Scientist: The surface our binder covers is a largely helical face of a bacterial anti-sigma factor antagonist, with hydrophobic side chains flanked by polar and charged ones. The binder is a 68-residue minibinder that meets it with two helices.

The target sequence is: MALKMTNREVDGVSVVALDGRIVLGEESNALREKVKGLISAGKKKIVLNMDNVTFIDSAGLGTLVAAHHSAKSQGAGLRLCHLGSKFQEVLQITKLMTVFDVYNTEAEAVASFSK

The starting binder is: MSEKEKEKIRLLYEIIIDIIKELYKEPIEDGDEEGLEDAKEFKKELFDIFKDFVKEVLEKEKKKKLKQ

Folding the sequences together gives this model.
């Protein structure tokens, strides 16, 4: 599997650092199960740190959209941070940027849950 | 409509189809009727995004013709 996921807690926020490729197959399935598992464990504030994500195919993008939507429907929030410039370009071209909650840095994404 | 714009439309459609596939996986596997209804509503939102994108492309082509 070409995706490594490591979990941290930062000020009550579950941060998942993603390293590698988010693509059709084991990688997308593992990401979906990670988010589902955090929500099932009662985690309502989730950040995906994508600083080390090197590639995303259409199935991987679909997994991220579905995970964001599923989290929202269950009263949780999903934030993305450190998107690579190529991935941002794809989201802008496809008009999918508005589907996500995207931040430049992990600190900003974590802070987004504070009022 | 240019070949570049046709490719963007095709790309968006393919991505939306893959999103819909991922959106429906868990509700179908779990037999979650509420989740299925939620997925159906979000699918409508995704196709609204596609429709708006196509309208934007068509409006830009219209403006280019008028501008010479």
């Amino acid at each position: 599997m070409a995706l490594k996921m490591t979990n941290r807690e930062v000020d009550g926020v579950s941060v998942v650092a993603l390293d590698g490729r988010i693509v059709l197959g084991e990688e997308s399935n593992a990401l979906r199960e990670k988010v589902k598992g955090l929500i099932s464990a009662g985690k309502k504030k989730i950040v995906l740190n994508m600083d080390n994500v090197t590639f995303i195919d259409s199935a991987g993008l679909g997994t991220l959209v579905a995970a964001h939507h599923s989290a929202k429907s269950q009263g949780a929030g999903l934030r993305l941070c450190h998107l690579g410039s190529k991935f941002q370009e794809v989201l802008q071209i496809t008009k999918l940027m508005t589907v996500f909650d995207v931040y430049n840095t992990e600190a900003e994404a974590v802070a987004s849950f504070s009022k | 409509m240019s070949e570049k714009e046709k490719e963007k439309i095709r790309l968006l459609y393919e991505i939306i189809i893959d999103i819909i596939k991922e959106l429906y996986k868990e509700p179908i596997e779990d037999g979650d009727e509420e989740g299925l209804e939620d997925a159906k509503e979000f699918k409508k939102e995704l196709f609204d995004i596609f429709k708006d994108f196509v309208k934007e492309v068509l409006e830009k082509e219209k403006k280019k013709k008028l501008k010479q």

Colleague: Nothing here is measured in a lab; the structures and the verdict on each mutant are both computed. Each mutant is built on, and compared with, the best design so far, called the reference.

Scientist: Take K8L+L11F+D18Y, in the binder's first helix. Lys8 rests on target Ile93, Leu11 grazes target Thr94, and Asp18 lies against target Ser58 and Ala59, hydrogen-bonding to the serine. Would this mutant be preferred?

Colleague: Yes, it is predicted to bind better and becomes the reference. Phe11 reaches target Ser58, Leu61 and Val90, Tyr18 trades the hydrogen bond for contact with target Leu24, and Leu8 brushes target Val90 and Ile93. The rings probably cover more hydrophobic surface, though no change is isolated.

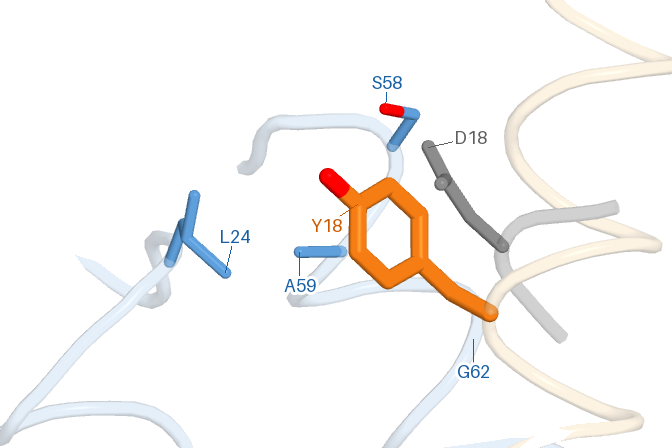
D18Y beside target Leu24, Ser58 and Ala59, with the old side chain gray, the new one orange and target residues blue. Only one of the repeated predictions is pictured each time, with dashes for its possible hydrogen bonds; the text goes by what most predictions agree on, which may be fewer bonds.

Scientist: Binder Lys4 has no lasting contact, while Ile19 sits on target Gly62 and Val65. Does K4R+I19T weaken or strengthen the grip?

Colleague: It greatly strengthens the predicted grip, and both changes are kept. Thr19 hydrogen-bonds to the backbone of target Gly62 and fits against Val65 and Ala66, while Arg4 only skims target Val90 and Ile93. Glycine leaves its backbone accessible, which may suit a short side chain bearing both a hydroxyl and a methyl.

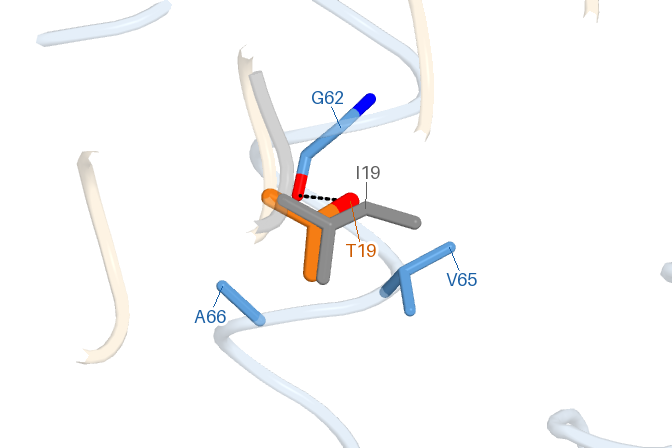
I19T beside target Gly62, Val65 and Ala66.

Scientist: Besides Arg4's light touch, binder Leu12 contacts target Thr94 and Leu96, and Ile15 contacts target Ser58, Leu61 and Leu96. How does R4N+L12M+I15T compare in affinity?

Colleague: Its predicted affinity closely matches the reference, which stays. Asn4 loses contact, Met12 keeps both partners, and Thr15 retains only target Leu61. These positions seem to have some latitude, unless the effects cancel.

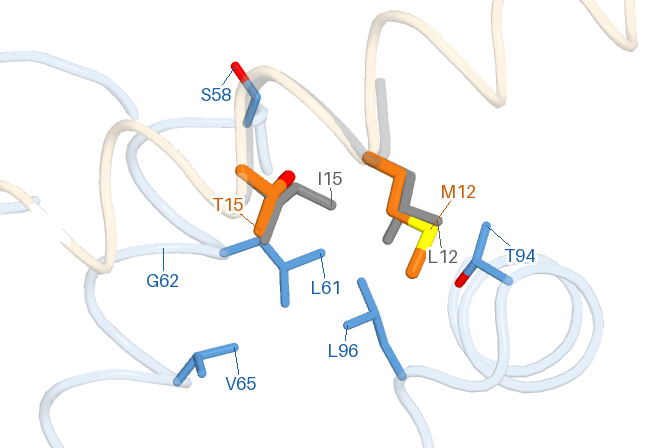
I15T and L12M near target Leu61, Thr94 and Leu96.

Scientist: T19L+L46V replaces the hydrogen-bonding threonine and, in the binder's second helix, Leu46, which grazes target Val65, Leu96 and Val99. Is the association less stable?

Colleague: Yes, it is modelled as less stable. Leu19 touches target Gly62, Val65 and Ala66 without the hydrogen bond, and Val46 grazes only target Leu96. The missing hydroxyl or the smaller valine could be responsible.

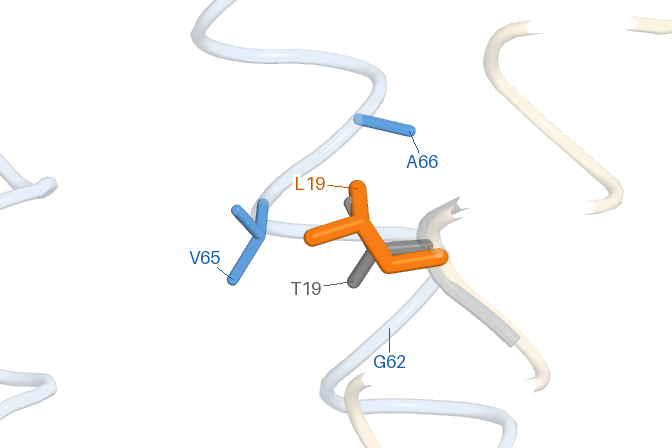
T19L beside target Gly62, Val65 and Ala66.

Scientist: Binder Leu8 now lies on target Val90 and Thr94, and Tyr18 on target Leu24, Ser58 and Ala59. Binder Glu22 and Glu26 form salt bridges with target Arg32 and Lys36, respectively. Is L8K+Y18K+E22L+E26L favourable or unfavourable?

Colleague: Strongly unfavourable, by prediction. Both salt bridges vanish, Lys8 shifts to target Ile93, and Lys18 hydrogen-bonds to target Ser58 but loses Leu24. Removing acids opposite a basic patch probably compounds the lost hydrophobic contact.

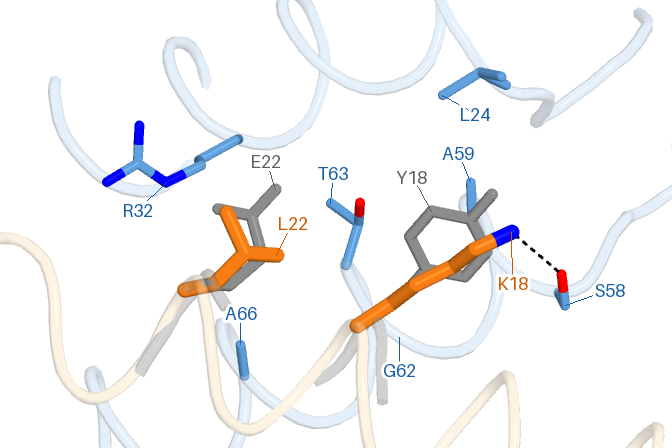
E22L and Y18K near target Leu24, Arg32, Ser58 and Thr63.

Scientist: Binder Phe11 covers target Asp57, Ser58, Leu61 and Val90. R4F+F11M+Y18F+L46D replaces it, the tyrosine on target Leu24, and the lightly touching Arg4 and Leu46. Better binder, worse or equivalent?

Colleague: A far worse predicted binder, with no reliable placement from which to read contacts. Aspartate near hydrophobic target Val65, Leu96 and Val99 is one suspect; losing the ring at binder position 11 is another.

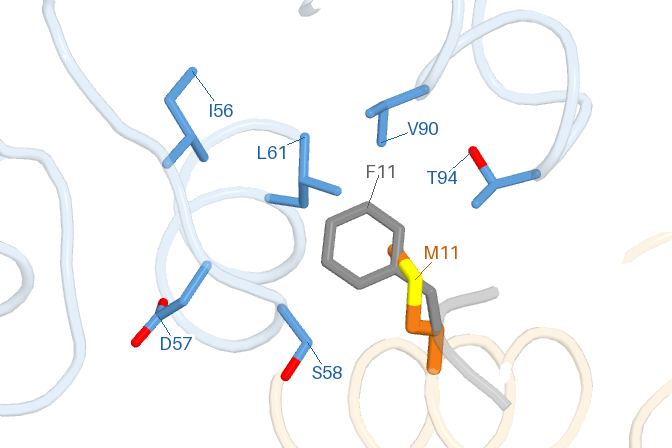
F11M near target Asp57, Ser58, Leu61 and Val90.

Scientist: T19N+F42L changes the threonine bonded to target Gly62, and binder Phe42, which leans on target Val65, His69 and Val99. Would it be preferred?

Colleague: No, the reference is expected to bind far better. Asn19 keeps the backbone hydrogen bond but loses target Val65 and Ala66, and Leu42 loses target Val99. Contacts also shift along the first helix. The hydrogen bond apparently isn't enough without the surrounding fit.

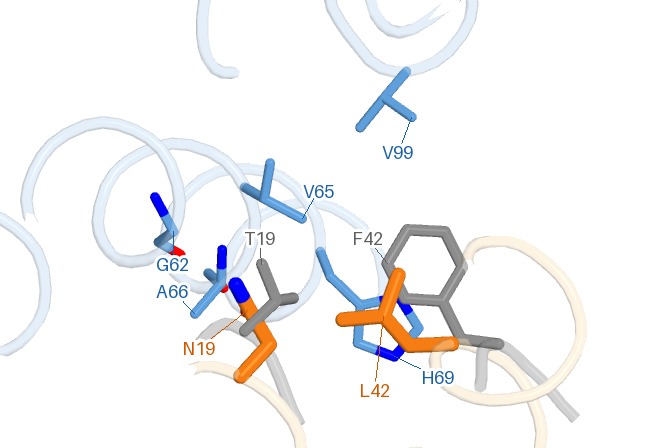
T19N and F42L near target Gly62, Val65, His69 and Val99.

Scientist: I15S+T19Q+F42K alters those same two binder residues, plus Ile15 on target Ser58, Leu61 and Leu96. Does the grip weaken or strengthen?

Colleague: The computed grip weakens sharply, and the binder's placement becomes uncertain. Polar or charged groups facing target Leu61, Val65 and Leu96 would plausibly shed water without finding partners in return.

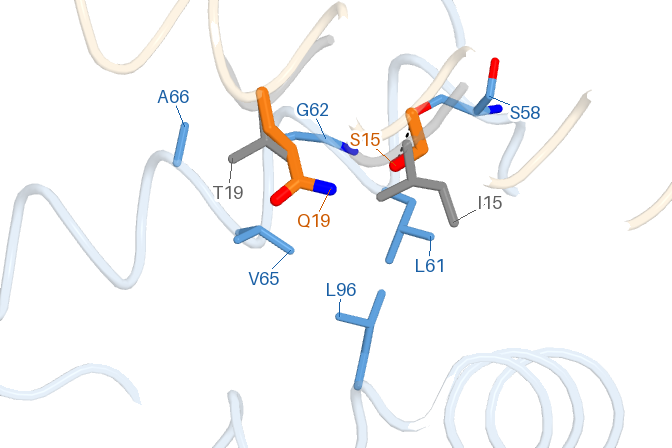
I15S and T19Q near target Leu61, Gly62, Val65 and Leu96.

Scientist: Binder Ile49 rests against target Lys95. R4N+L12M+T19D+I49T changes it along with the peripheral Arg4, Leu12 on target Thr94 and Leu96, and Thr19 at target Gly62. How does affinity compare?

Colleague: It is predicted to fall far short, with no dependable bound arrangement. R4N and L12M appeared in the neutral mutant, so suspicion falls on T19D or I49T. A charged aspartate cannot donate a hydrogen bond as threonine does.

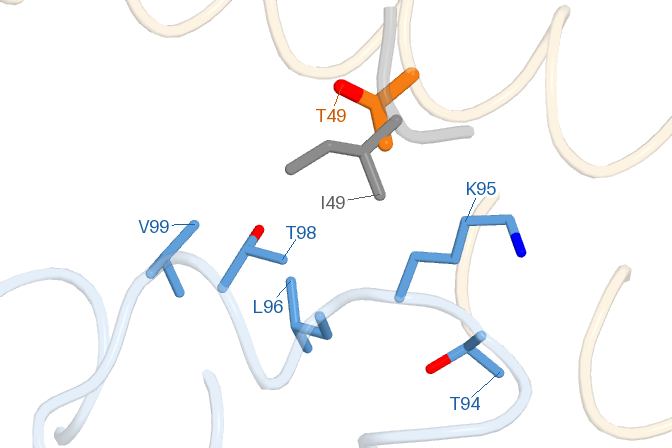
I49T, laid onto the reference's pose, near target Lys95, Thr98 and Val99.

Scientist: T19I+L23A restores isoleucine opposite target Gly62 and shortens binder Leu23, which contacts target Ala66 and His69. Is the association less stable?

Colleague: Yes, much less stable in the prediction. Ile19 keeps nonpolar contacts but has no hydrogen bond, and Ala23 hardly reaches target Ala66. Binder Phe11 and Tyr18 lose contacts too, suggesting that these changes disturb how the whole helix sits.

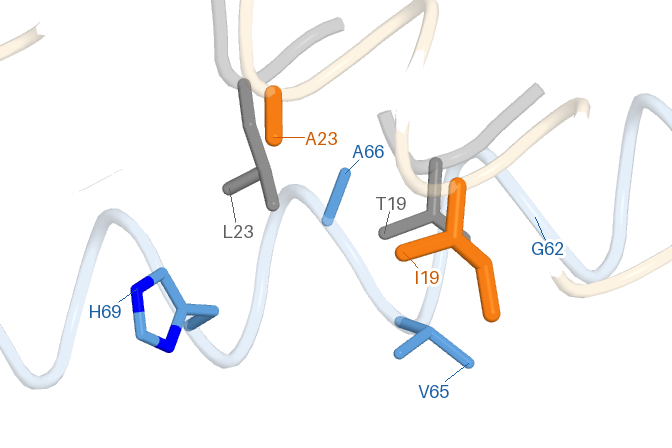
T19I and L23A near target Gly62, Val65, Ala66 and His69.

Scientist: Binder Ile15 meets target Ser58, Leu61 and Leu96, while Glu22 pairs with target Arg32 and touches Ala66. Is I15L+E22F favourable or unfavourable?

Colleague: Unfavourable for predicted binding. Leu15 exchanges target Ser58 for Gly62, and Phe22 lies against target Arg32 and Thr63 without a salt bridge. Binder Arg4 gains one with target Glu89, evidently not enough to compensate. The lost charge or leucine's different branching may matter.

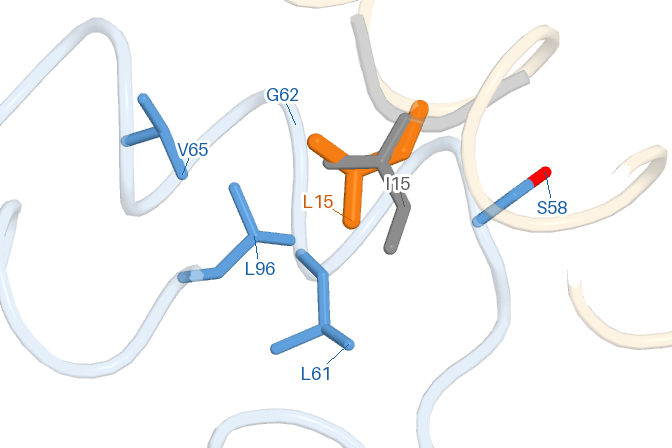
I15L near target Ser58, Leu61, Gly62 and Leu96.

Scientist: I15V+E45K+D52S+K55D changes that same isoleucine and three second-helix residues with no persistent target contact. Better, worse or equivalent?

Colleague: A better predicted binder, so all four changes enter the reference. Val15 keeps isoleucine's partners, Ser52 meets target Lys95, Lys45 brushes target Val99, and Asp55 makes no lasting contact. Valine may fit more comfortably, but the contacts don't clearly explain the gain.

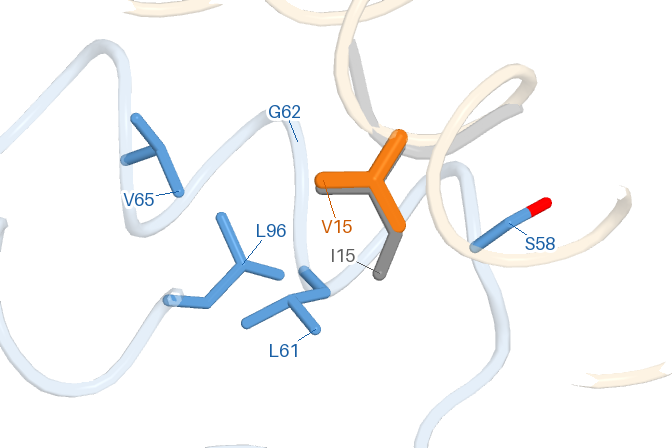
I15V near target Ser58, Leu61 and Leu96.

Scientist: Binder Leu8 sits on target Val90 and Thr94, and Leu23 on target Ala66 and His69. Binder Arg4 skims target Glu89 and Ile93, and Leu46 skims target Val65 and Val99. Would R4E+L8M+L23H+L46R be preferred?

Colleague: No, the reference should bind far better according to the prediction, which cannot place this mutant reliably. As with L46D, a charge at binder position 46 may disrupt hydrophobic packing, but both came with other changes.

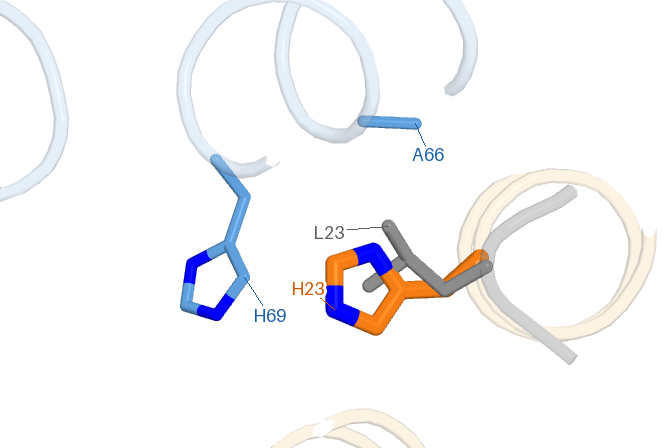
L23H beside target Ala66 and His69.

Scientist: Binder Glu14 hydrogen-bonds to target Ser58, and Glu22 to target Thr63 while pairing with Arg32. Binder Phe42 contacts target Val65 and His69, and Ser52 touches target Lys95. Does E14N+E22N+F42S+S52W weaken or strengthen the grip?

Colleague: It greatly weakens the modelled grip. The asparagines lose those polar bonds, Ser42 swaps the ring's packing for a hydrogen bond to target His69, and Trp52 still touches target Lys95. The three shorter side chains probably give up too much together.

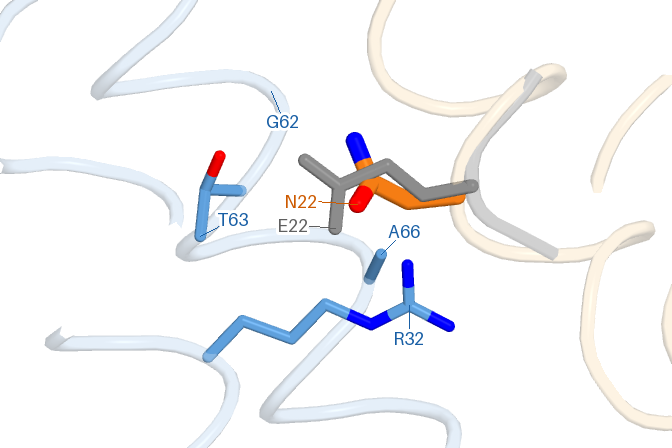
E22N near target Arg32, Thr63 and Ala66.

Scientist: Binder Leu23 spans target Ala66 and His69, Lys45 grazes target Val99, and Phe53 rests on target Ile93 and Thr94. How does L23N+K45I+F53W compare?

Colleague: Its predicted affinity falls far below the reference's. Asn23 loses target His69, Ile45 has no stable contact, and binder Glu22 loses its bond to target Thr63. Trp53 adds contact with target Lys95 and a hydrogen bond to Ile93's backbone. Losing Leu23 is a plausible cause, though tryptophan's bulk could also hurt.

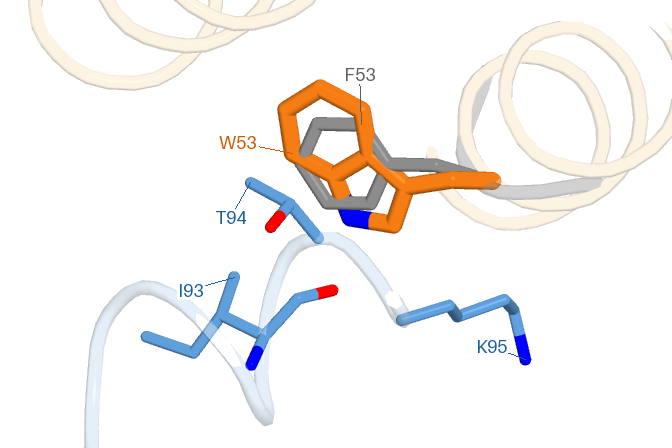
F53W beside target Ile93, Thr94 and Lys95.

Scientist: Binder Asp38 hydrogen-bonds to target His69 and Ser73, Lys45 brushes target Val99, and binder Leu58 has no regular target partner. Does D38S+K45E+L58E make the association less stable?

Colleague: Yes, its computed stability drops. Ser38 bonds only to target His69, and neither glutamate holds a contact. Losing target Ser73 may contribute, as may the altered charge on the second helix.

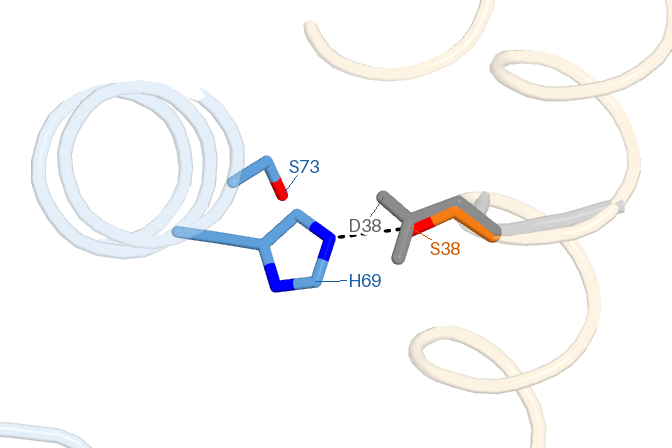
D38S beside target His69 and Ser73.

Scientist: Which design comes out best overall?

Colleague: The one carrying K4R+K8L+L11F+I15V+D18Y+I19T+E45K+D52S+K55D. It is predicted to bind far better than the start, with a confidently modelled interface.

Its sequence is: MSEREKELIRFLYEVIIYTIKELYKEPIEDGDEEGLEDAKEFKKKLFDIFKSFVDEVLEKEKKKKLKQ

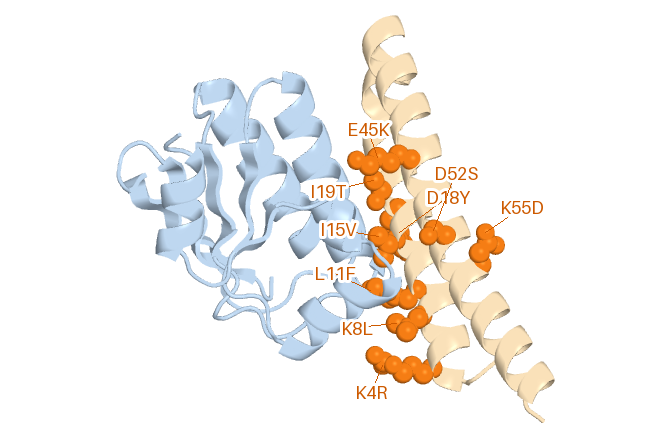
The final complex, with the target pale blue, the binder pale orange and side chains that differ from the start as orange spheres.

Scientist: What does this target want from a binder?

Colleague: Since the changes came in groups, preferences at single positions are inferences. Along the binder's first helix, the predictions favor nonpolar residues at 8 and 12 over target Val90, Thr94 and Leu96, aromatic rings at 11 and 18 around target Ser58, and a compact branched residue such as valine at 15. They favor threonine at 19, bonding to the backbone of target Gly62 while touching Val65 and Ala66, then leucine at 23, and acids at 22 and 26 facing target Arg32 and Lys36.

On the second helix, they favor aspartate at 38 for target His69 and Ser73, and phenylalanine at 42 for target Val65 and His69. The best design also keeps binder Phe53 on target Ile93 and Thr94, with binder Ile49, Ser52 and Glu56 around target Lys95.

The predictions argue against larger or charged replacements for the binder's Thr19, small or polar residues at 23 and 42, a charge at 46, and removing the acids opposite the target's basic patch.